# Substitutions in an antibody Fv against a YcfA-like protein

The starting design was an antibody Fv, modelled with both chains against its target, a YcfA-like protein from Alphaproteobacteria.

Target: MCALRTIRLIDRMRKNPQSDWKIDDVITVCREHGLQCQPPRGGGSHYKVAHDRIREIVTIPYKRPIKPVYIRKLVKLVDAVEGR

Starting design: VH: QVQLQQSDAELVKPGASVKISCKASGYTFTDFQMHWAKQKPEQGLEWIGYIFPFDGYTKYNEKFKGKATLTADKSSSTAYMQLNSLTSEDSAVYFCKRNGFGHWGQGTTLTVSS VL: DIQMTQSPASLSVSVGETVTITCRASENIDNALAWYQQKQGKSPQLLVYAAKKLDDGVPSRFSGSGSGTQYSLKINSLQSEDFGSYYCQHYYGGPLTFGGGTRLEIK

Computed backbone of the complex, before any changes:
Amino acid sequence: MCALRTIRLIDRMRKNPQSDWKIDDVITVCREHGLQCQPPRGGGSHYKVAHDRIREIVTIPYKRPIKPVYIRKLVKLVDAVEGR
Amino acid sequence: QVQLQQSDAELVKPGASVKISCKASGYTFTDFQMHWAKQKPEQGLEWIGYIFPFDGYTKYNEKFKGKATLTADKSSSTAYMQLNSLTSEDSAVYFCKRNGFGHWGQGTTLTVSS
Amino acid sequence: DIQMTQSPASLSVSVGETVTITCRASENIDNALAWYQQKQGKSPQLLVYAAKKLDDGVPSRFSGSGSGTQYSLKINSLQSEDFGSYYCQHYYGGPLTFGGGTRLEIK
């Protein structure tokens, strides 16, 4: 019998990166998964997302919908933190 | 380099309120959530909640809703936790912790005594 | 919320012995688990993350293992500086919780 598992926002992103994701969803993932979440500076359009233990830094434009390539990068960062 | 400096120990009477500070340095304060935890003597750690200084968003452990209020001052890079209606059950060491795996404050001991 | 159950609560062992501390989650946390060491009067320090990844600077006598709901921290050839408390913590999202802790005392 497998243990029950909560379906998280990042799990939905992994399953369907082409959904209508918005920057608030990315910010929520950062809050839930311990990621650095740097807002744009000086009129910029990109968030910088990182983690202390992972070298890769992900730059995500905030224009909705966020393109799937950026969602996949965010998922990859969280997967690395979790050891998947 | 990353440093979280907490305010000094507090000795307070039951029914009072206290505000514990956590001053951050060595990183961009608005880039990371600030978490708070409670540790009673000889016991485990309890998570209180966090604040994201960028937008002021807070989330609390249900046990601490109404007890704790988290705020942040971006201009001074300082996070605050206010504890209300103090009882002896609130006597503990309280830690701030930057989001991620490391970087804890040194702890602030709160003693609630008549 | 995900509950973490840690055992044993305390353990008294001699230098040179091998210690295993276990942590059980109430649901699958997919290796989103960290182990911390806390020495008396100090803040917790990270030992292991992602269930098995040893943090930089942590002695190789520490190792983490497990998956799903069952996780362990092993300390081979215990040293006198390993005295203190140990905590597991999940970071699977949502409210973070710690295990109840294990107080490791050296005979």

Numbering runs sequentially along each chain. On the heavy-chain side, CDR-H2 gathered around target R31 in a helix, CDR-H1 lay along the strand carrying target Q36 and Q38, and CDR-H3 met the target's H51–R53 loop. The light-chain loops reached both ends of the target, around R5–R8 and V81–R84. Every structure here, like every gain, loss or lack of change, is a computed estimate rather than a measurement.

## 1. Light-chain Y92G

With light-chain Y92G, predicted affinity decreased sharply. This CDR-L3 tyrosine had rested against target R8 and hydrogen-bonded to the backbone of target T6. Glycine removes the side chain and loosens the backbone, either of which may explain why the variant could not be placed reliably.

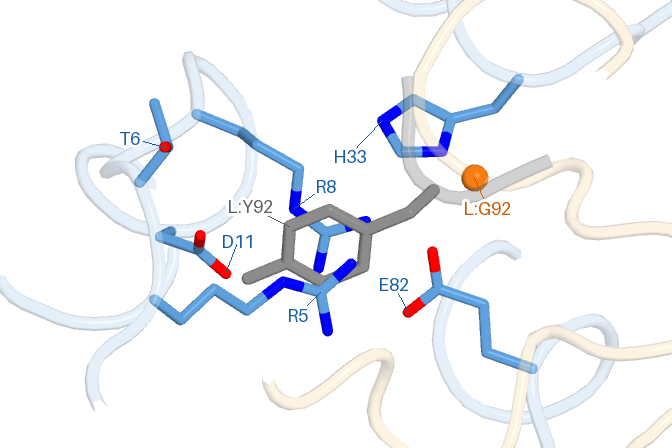
Light-chain Y92G near target R5, T6, R8 and D11, with the old side chain gray, the new residue orange and target residues blue. Each close-up shows one of several predicted models, with close polar atoms joined by dashes; some don't hold up in repeat predictions, and the text doesn't count them.

## 2. Heavy-chain D31S

Heavy-chain D31S left predicted affinity about the same and was not kept. The CDR-H1 aspartate had hydrogen-bonded to target Q36 and Q38. Serine lost those bonds but still touched Q36 and kept the backbone pairing with target C37. Elsewhere, heavy-chain H103 gained a hydrogen bond to target D52.

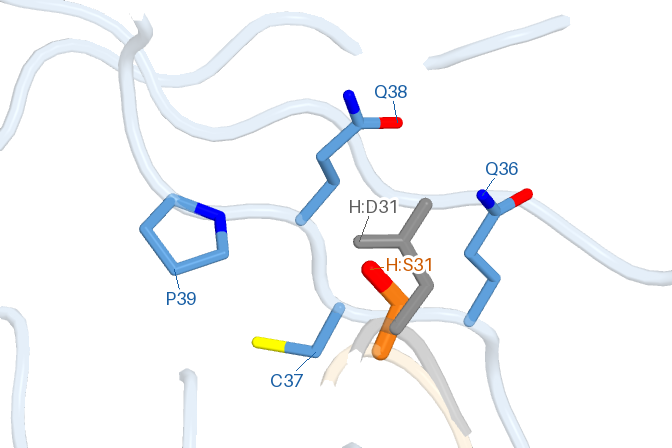
Heavy-chain D31S beside target Q36, C37, Q38 and P39.

## 3. Heavy-chain D31Y

Heavy-chain D31Y was predicted to neither strengthen nor weaken binding appreciably, so aspartate stayed. Tyrosine gave up the hydrogen bonds and lay against target Q36, Q38 and P39, perhaps compensating with its broader surface.

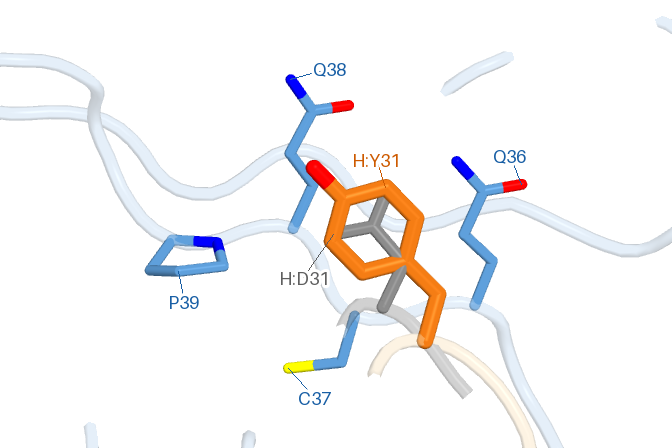
Heavy-chain D31Y with target Q36 through P39.

## 4. Heavy-chain F101Q

The modelled interface deteriorated severely with heavy-chain F101Q. The CDR-H3 phenylalanine had nestled among target H51, R53 and V81, touching both a loop and a helix. No dependable pose emerged with glutamine, whose flexible, polar side chain probably could not replace the ring's packing.

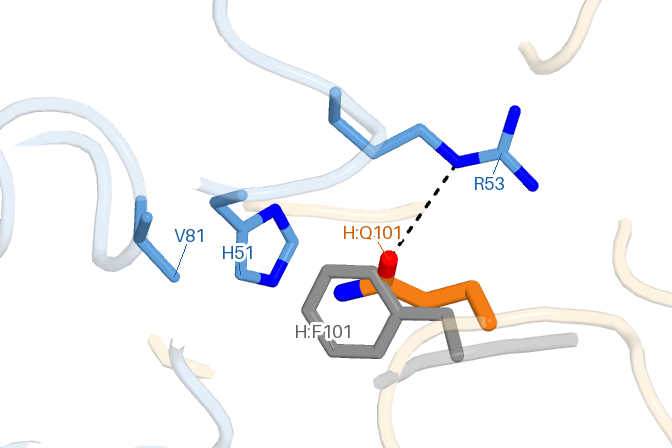
Heavy-chain F101Q among target H51, R53 and V81.

## 5. Heavy-chain Y57D

Heavy-chain Y57D made the Fv far less likely to bind, by the model. The CDR-H2 tyrosine had lain against target R31. Although aspartate complements arginine's charge, the variant's placement was uncertain, suggesting that the ring's surface and reach mattered more.

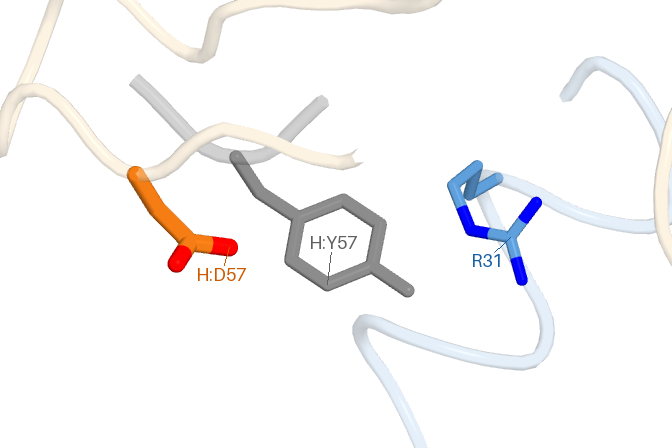
Heavy-chain Y57D next to target R31.

## 6. Heavy-chain F52R

Heavy-chain F52R was predicted to destabilize the complex greatly. This CDR-H2 ring had also flanked target R31. The variant gave no trustworthy contacts, but replacing aromatic packing with a positive charge beside an arginine was plausibly unfavorable.

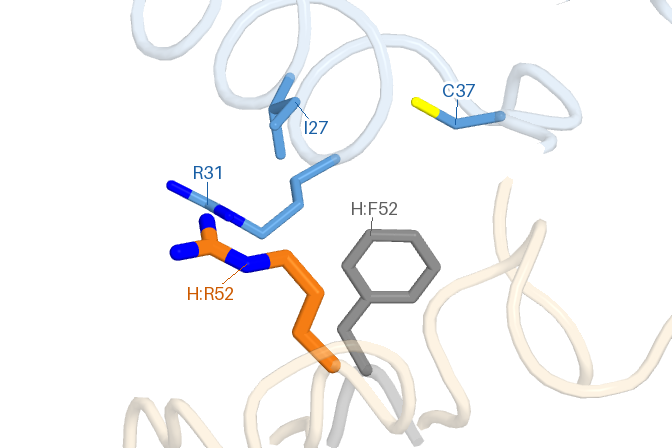
Heavy-chain F52R laid onto the earlier design's pose, with target I27, R31 and C37.

## 7. Light-chain Y91D

A large decrease in predicted affinity followed light-chain Y91D. The CDR-L3 tyrosine had touched target V81 and hydrogen-bonded to its backbone. Aspartate yielded no reliable arrangement, possibly because it was too short and brought negative charge near target E32 and E82.

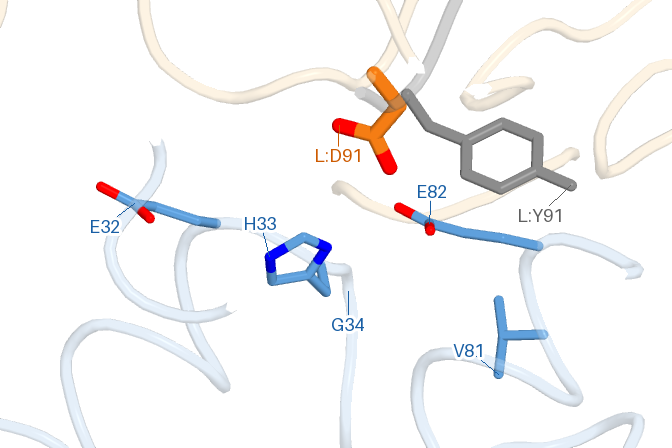
Light-chain Y91D with target E32, H33, G34, V81 and E82.

## 8. Heavy-chain F101Y

Heavy-chain F101Y was predicted to weaken binding drastically. It added only a hydroxyl to the ring lying against target H51, R53 and V81, yet the pose became uncertain. The site may lack room or a hydrogen-bond partner for that group.

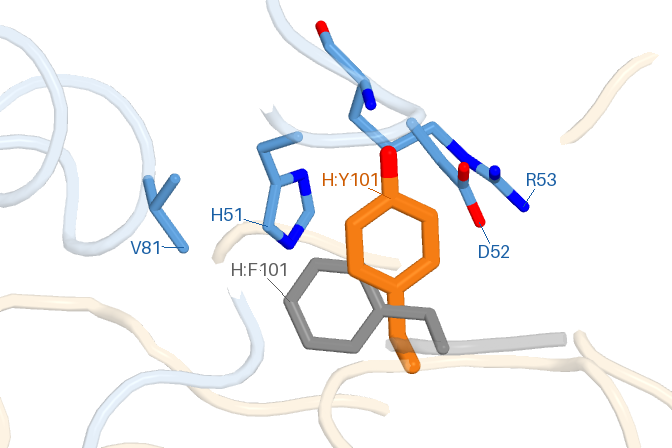
Heavy-chain F101Y superimposed on the earlier design's pose, with target H51, D52, R53 and V81.

## 9. Heavy-chain D31Q

Predicted affinity held roughly steady with heavy-chain D31Q, and the starting design remained the parent sequence. Glutamine preserved the aspartate's contacts except the hydrogen bond to target Q38. Like serine and tyrosine, it suggested that this uncharged stretch of the target needed no acidic partner.

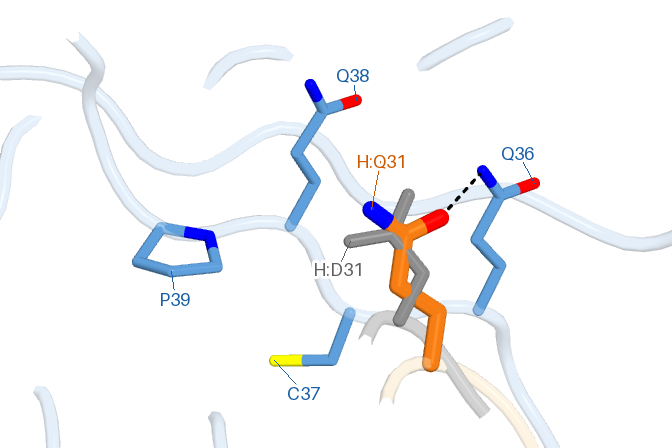
Heavy-chain D31Q alongside target Q36 through P39.

## 10. Light-chain A50F

Light-chain A50F caused the modelled interface to deteriorate badly. The small CDR-L2 alanine had sat against target E82. With phenylalanine the Fv found no convincing position, perhaps because the ring crowded the target's C-terminal end.

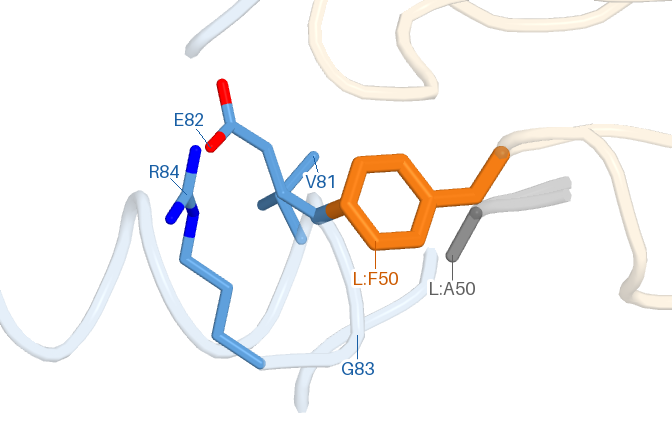
Light-chain A50F near target V81, E82, G83 and R84.

## 11. Heavy-chain Y50K

Heavy-chain Y50K increased predicted affinity and entered the parent sequence. The CDR-H2 tyrosine had only grazed target R31, whereas lysine hydrogen-bonded to its backbone. A flexible amine suits a backbone carbonyl, which may explain why positive charge was accepted near this arginine. The bond from heavy-chain H103 to target D52 also appeared, though it had accompanied no gain in trial 2.

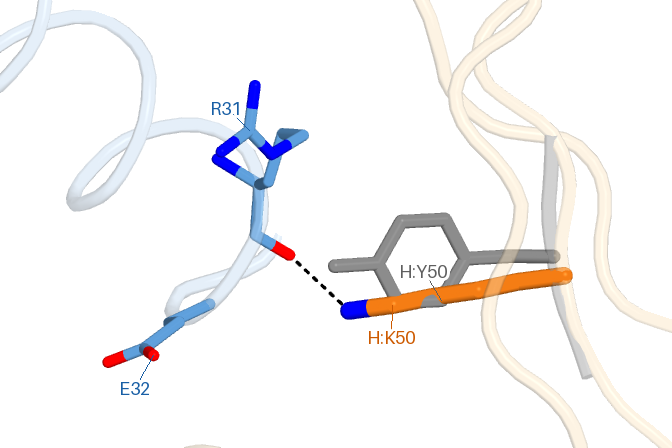
Heavy-chain Y50K beside target R31 and E32.

## 12. Heavy-chain F101L

Heavy-chain F101L was predicted to weaken binding and was dropped. Leucine still touched target H51 and R53, adding a hydrogen bond from its backbone to R53, but no longer reached target V81. Among other shifts, heavy-chain D31 lost its bonds to target C37 and Q38. A smaller hydrophobic side chain seemed only a partial replacement for the ring.

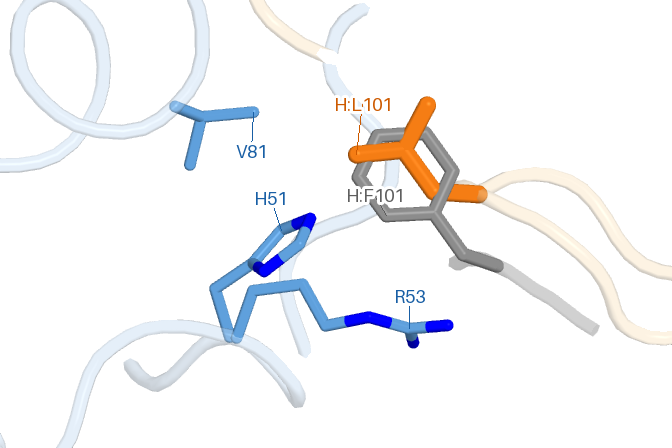
Heavy-chain F101L with target H51, R53 and V81.

## 13. Heavy-chain D31S

On the parent sequence carrying heavy-chain K50, heavy-chain D31S improved the modelled interface and was kept. Serine retained the hydrogen bond to target Q36 and the backbone pairing with target C37, but lost the bond to target Q38. These contacts do not explain the gain. The same substitution was neutral in trial 2, so its effect may depend on the surrounding sequence.

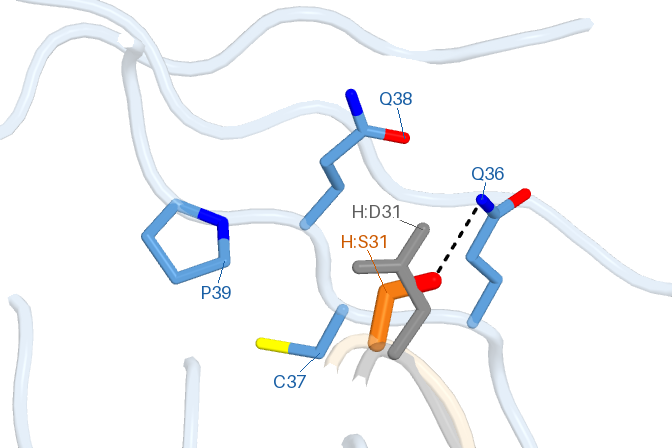
Heavy-chain D31S against target Q36, C37, Q38 and P39.

## 14. Heavy-chain G100N

Heavy-chain G100N was predicted to stabilize the complex and joined the parent sequence. The CDR-H3 glycine had brushed target G34, H51 and D52, and asparagine made similarly faint contact with target E32, H33 and G34.

Elsewhere, heavy-chain F32 met target D52 and light-chain N31 hydrogen-bonded to the backbone of target G83. However, heavy-chain S31 lost its contacts along the strand, and heavy-chain R98 approached the like-charged target R53. The benefit may have come indirectly, through a change in how the Fv sat.

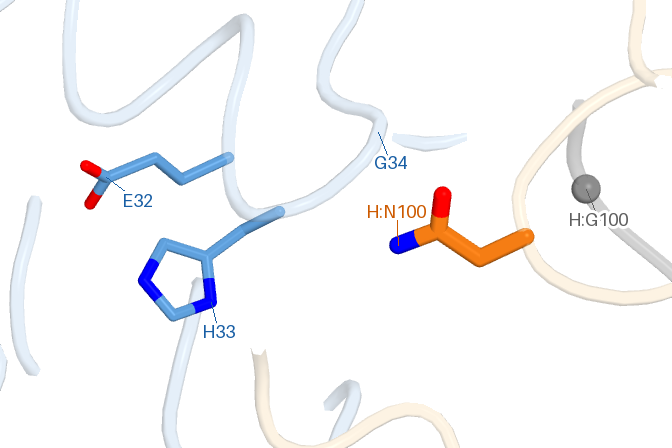
Heavy-chain G100N near target E32, H33 and G34, with the old binder laid onto the new pose.

## 15. Heavy-chain F101L

Repeated on the updated parent sequence, heavy-chain F101L again decreased predicted affinity and was discarded. Leucine touched only target H51, losing R53 and V81. New contacts from heavy-chain Q33 and F52 around target R31 apparently did not compensate.

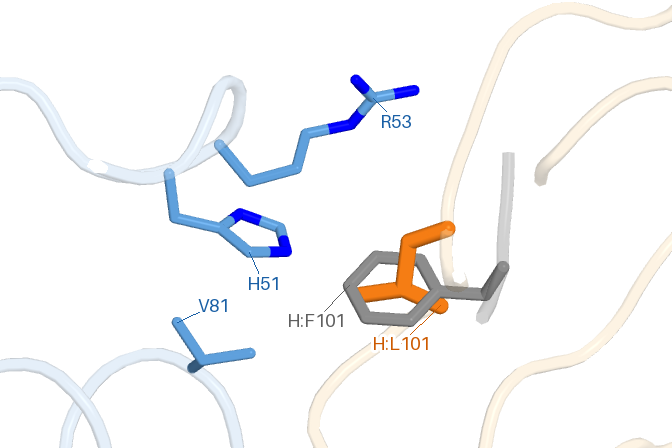
Heavy-chain F101L amid target H51, R53 and V81.

## 16. Light-chain Y92K

By the model, light-chain Y92K left the Fv much less likely to bind. In the parent sequence, the tyrosine hydrogen-bonded to target R5, R8, D11 and the T6 backbone. Lysine merely touched R8, and the salt bridge from light-chain D30 to target R5 disappeared. Since glycine also fared poorly, losing the tyrosine was the likely common cause, perhaps compounded here by charge repulsion.

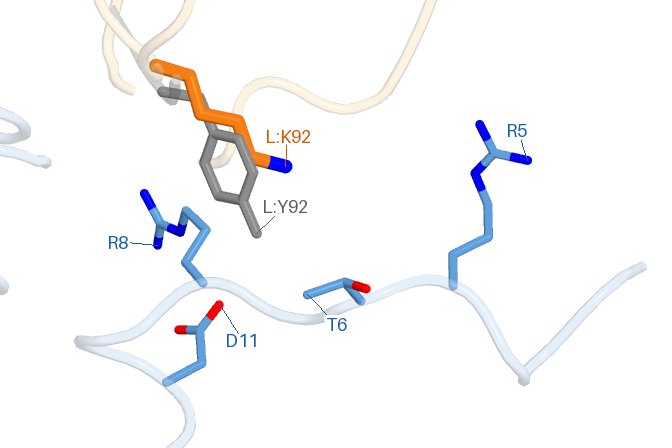
Light-chain Y92K beside target R5, T6, R8 and D11.

## The final design and what the target favors

The best design carried heavy-chain D31S + Y50K + G100N and was, by the model, far more likely to bind than the starting design, with a confidently predicted interface.

Final design: VH: QVQLQQSDAELVKPGASVKISCKASGYTFTSFQMHWAKQKPEQGLEWIGKIFPFDGYTKYNEKFKGKATLTADKSSSTAYMQLNSLTSEDSAVYFCKRNNFGHWGQGTTLTVSS VL: DIQMTQSPASLSVSVGETVTITCRASENIDNALAWYQQKQGKSPQLLVYAAKKLDDGVPSRFSGSGSGTQYSLKINSLQSEDFGSYYCQHYYGGPLTFGGGTRLEIK

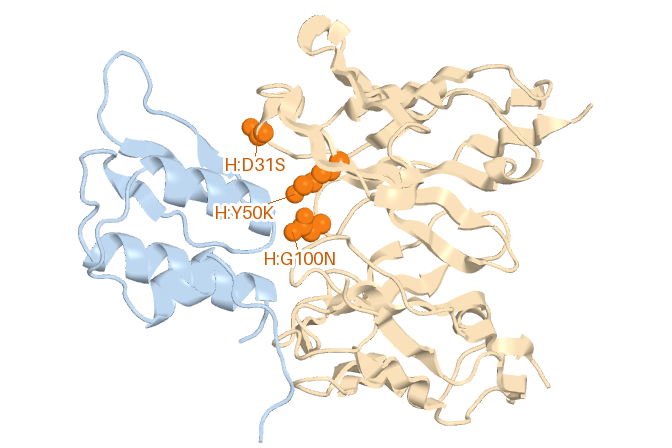
The final complex, with the target pale blue, the binder pale orange and side chains that differ from the start as orange spheres.

The predictions favored aromatic side chains at the main contact points: heavy-chain F52 and Y57 near target R31, light-chain Y91 against target V81, and light-chain Y92 at the target's N-terminal loop. Heavy-chain position 101 did best with phenylalanine spanning target H51, R53 and V81. Acidic residues met the target's arginines (heavy-chain D55 with R31, light-chain D30 with R5 and R84, and light-chain D55 with R53), although no trial tested them.

Around that core, the predictions preferred lysine at heavy-chain position 50, reaching the target backbone, and asparagine over glycine at heavy-chain position 100. Heavy-chain position 31 tolerated varied side chains, with serine favored over aspartate once the lysine was present. The predictions argued against bulk at light-chain A50, against even conservative changes to heavy-chain F101, and against trading a well-packed ring for a charge, however complementary that charge looked.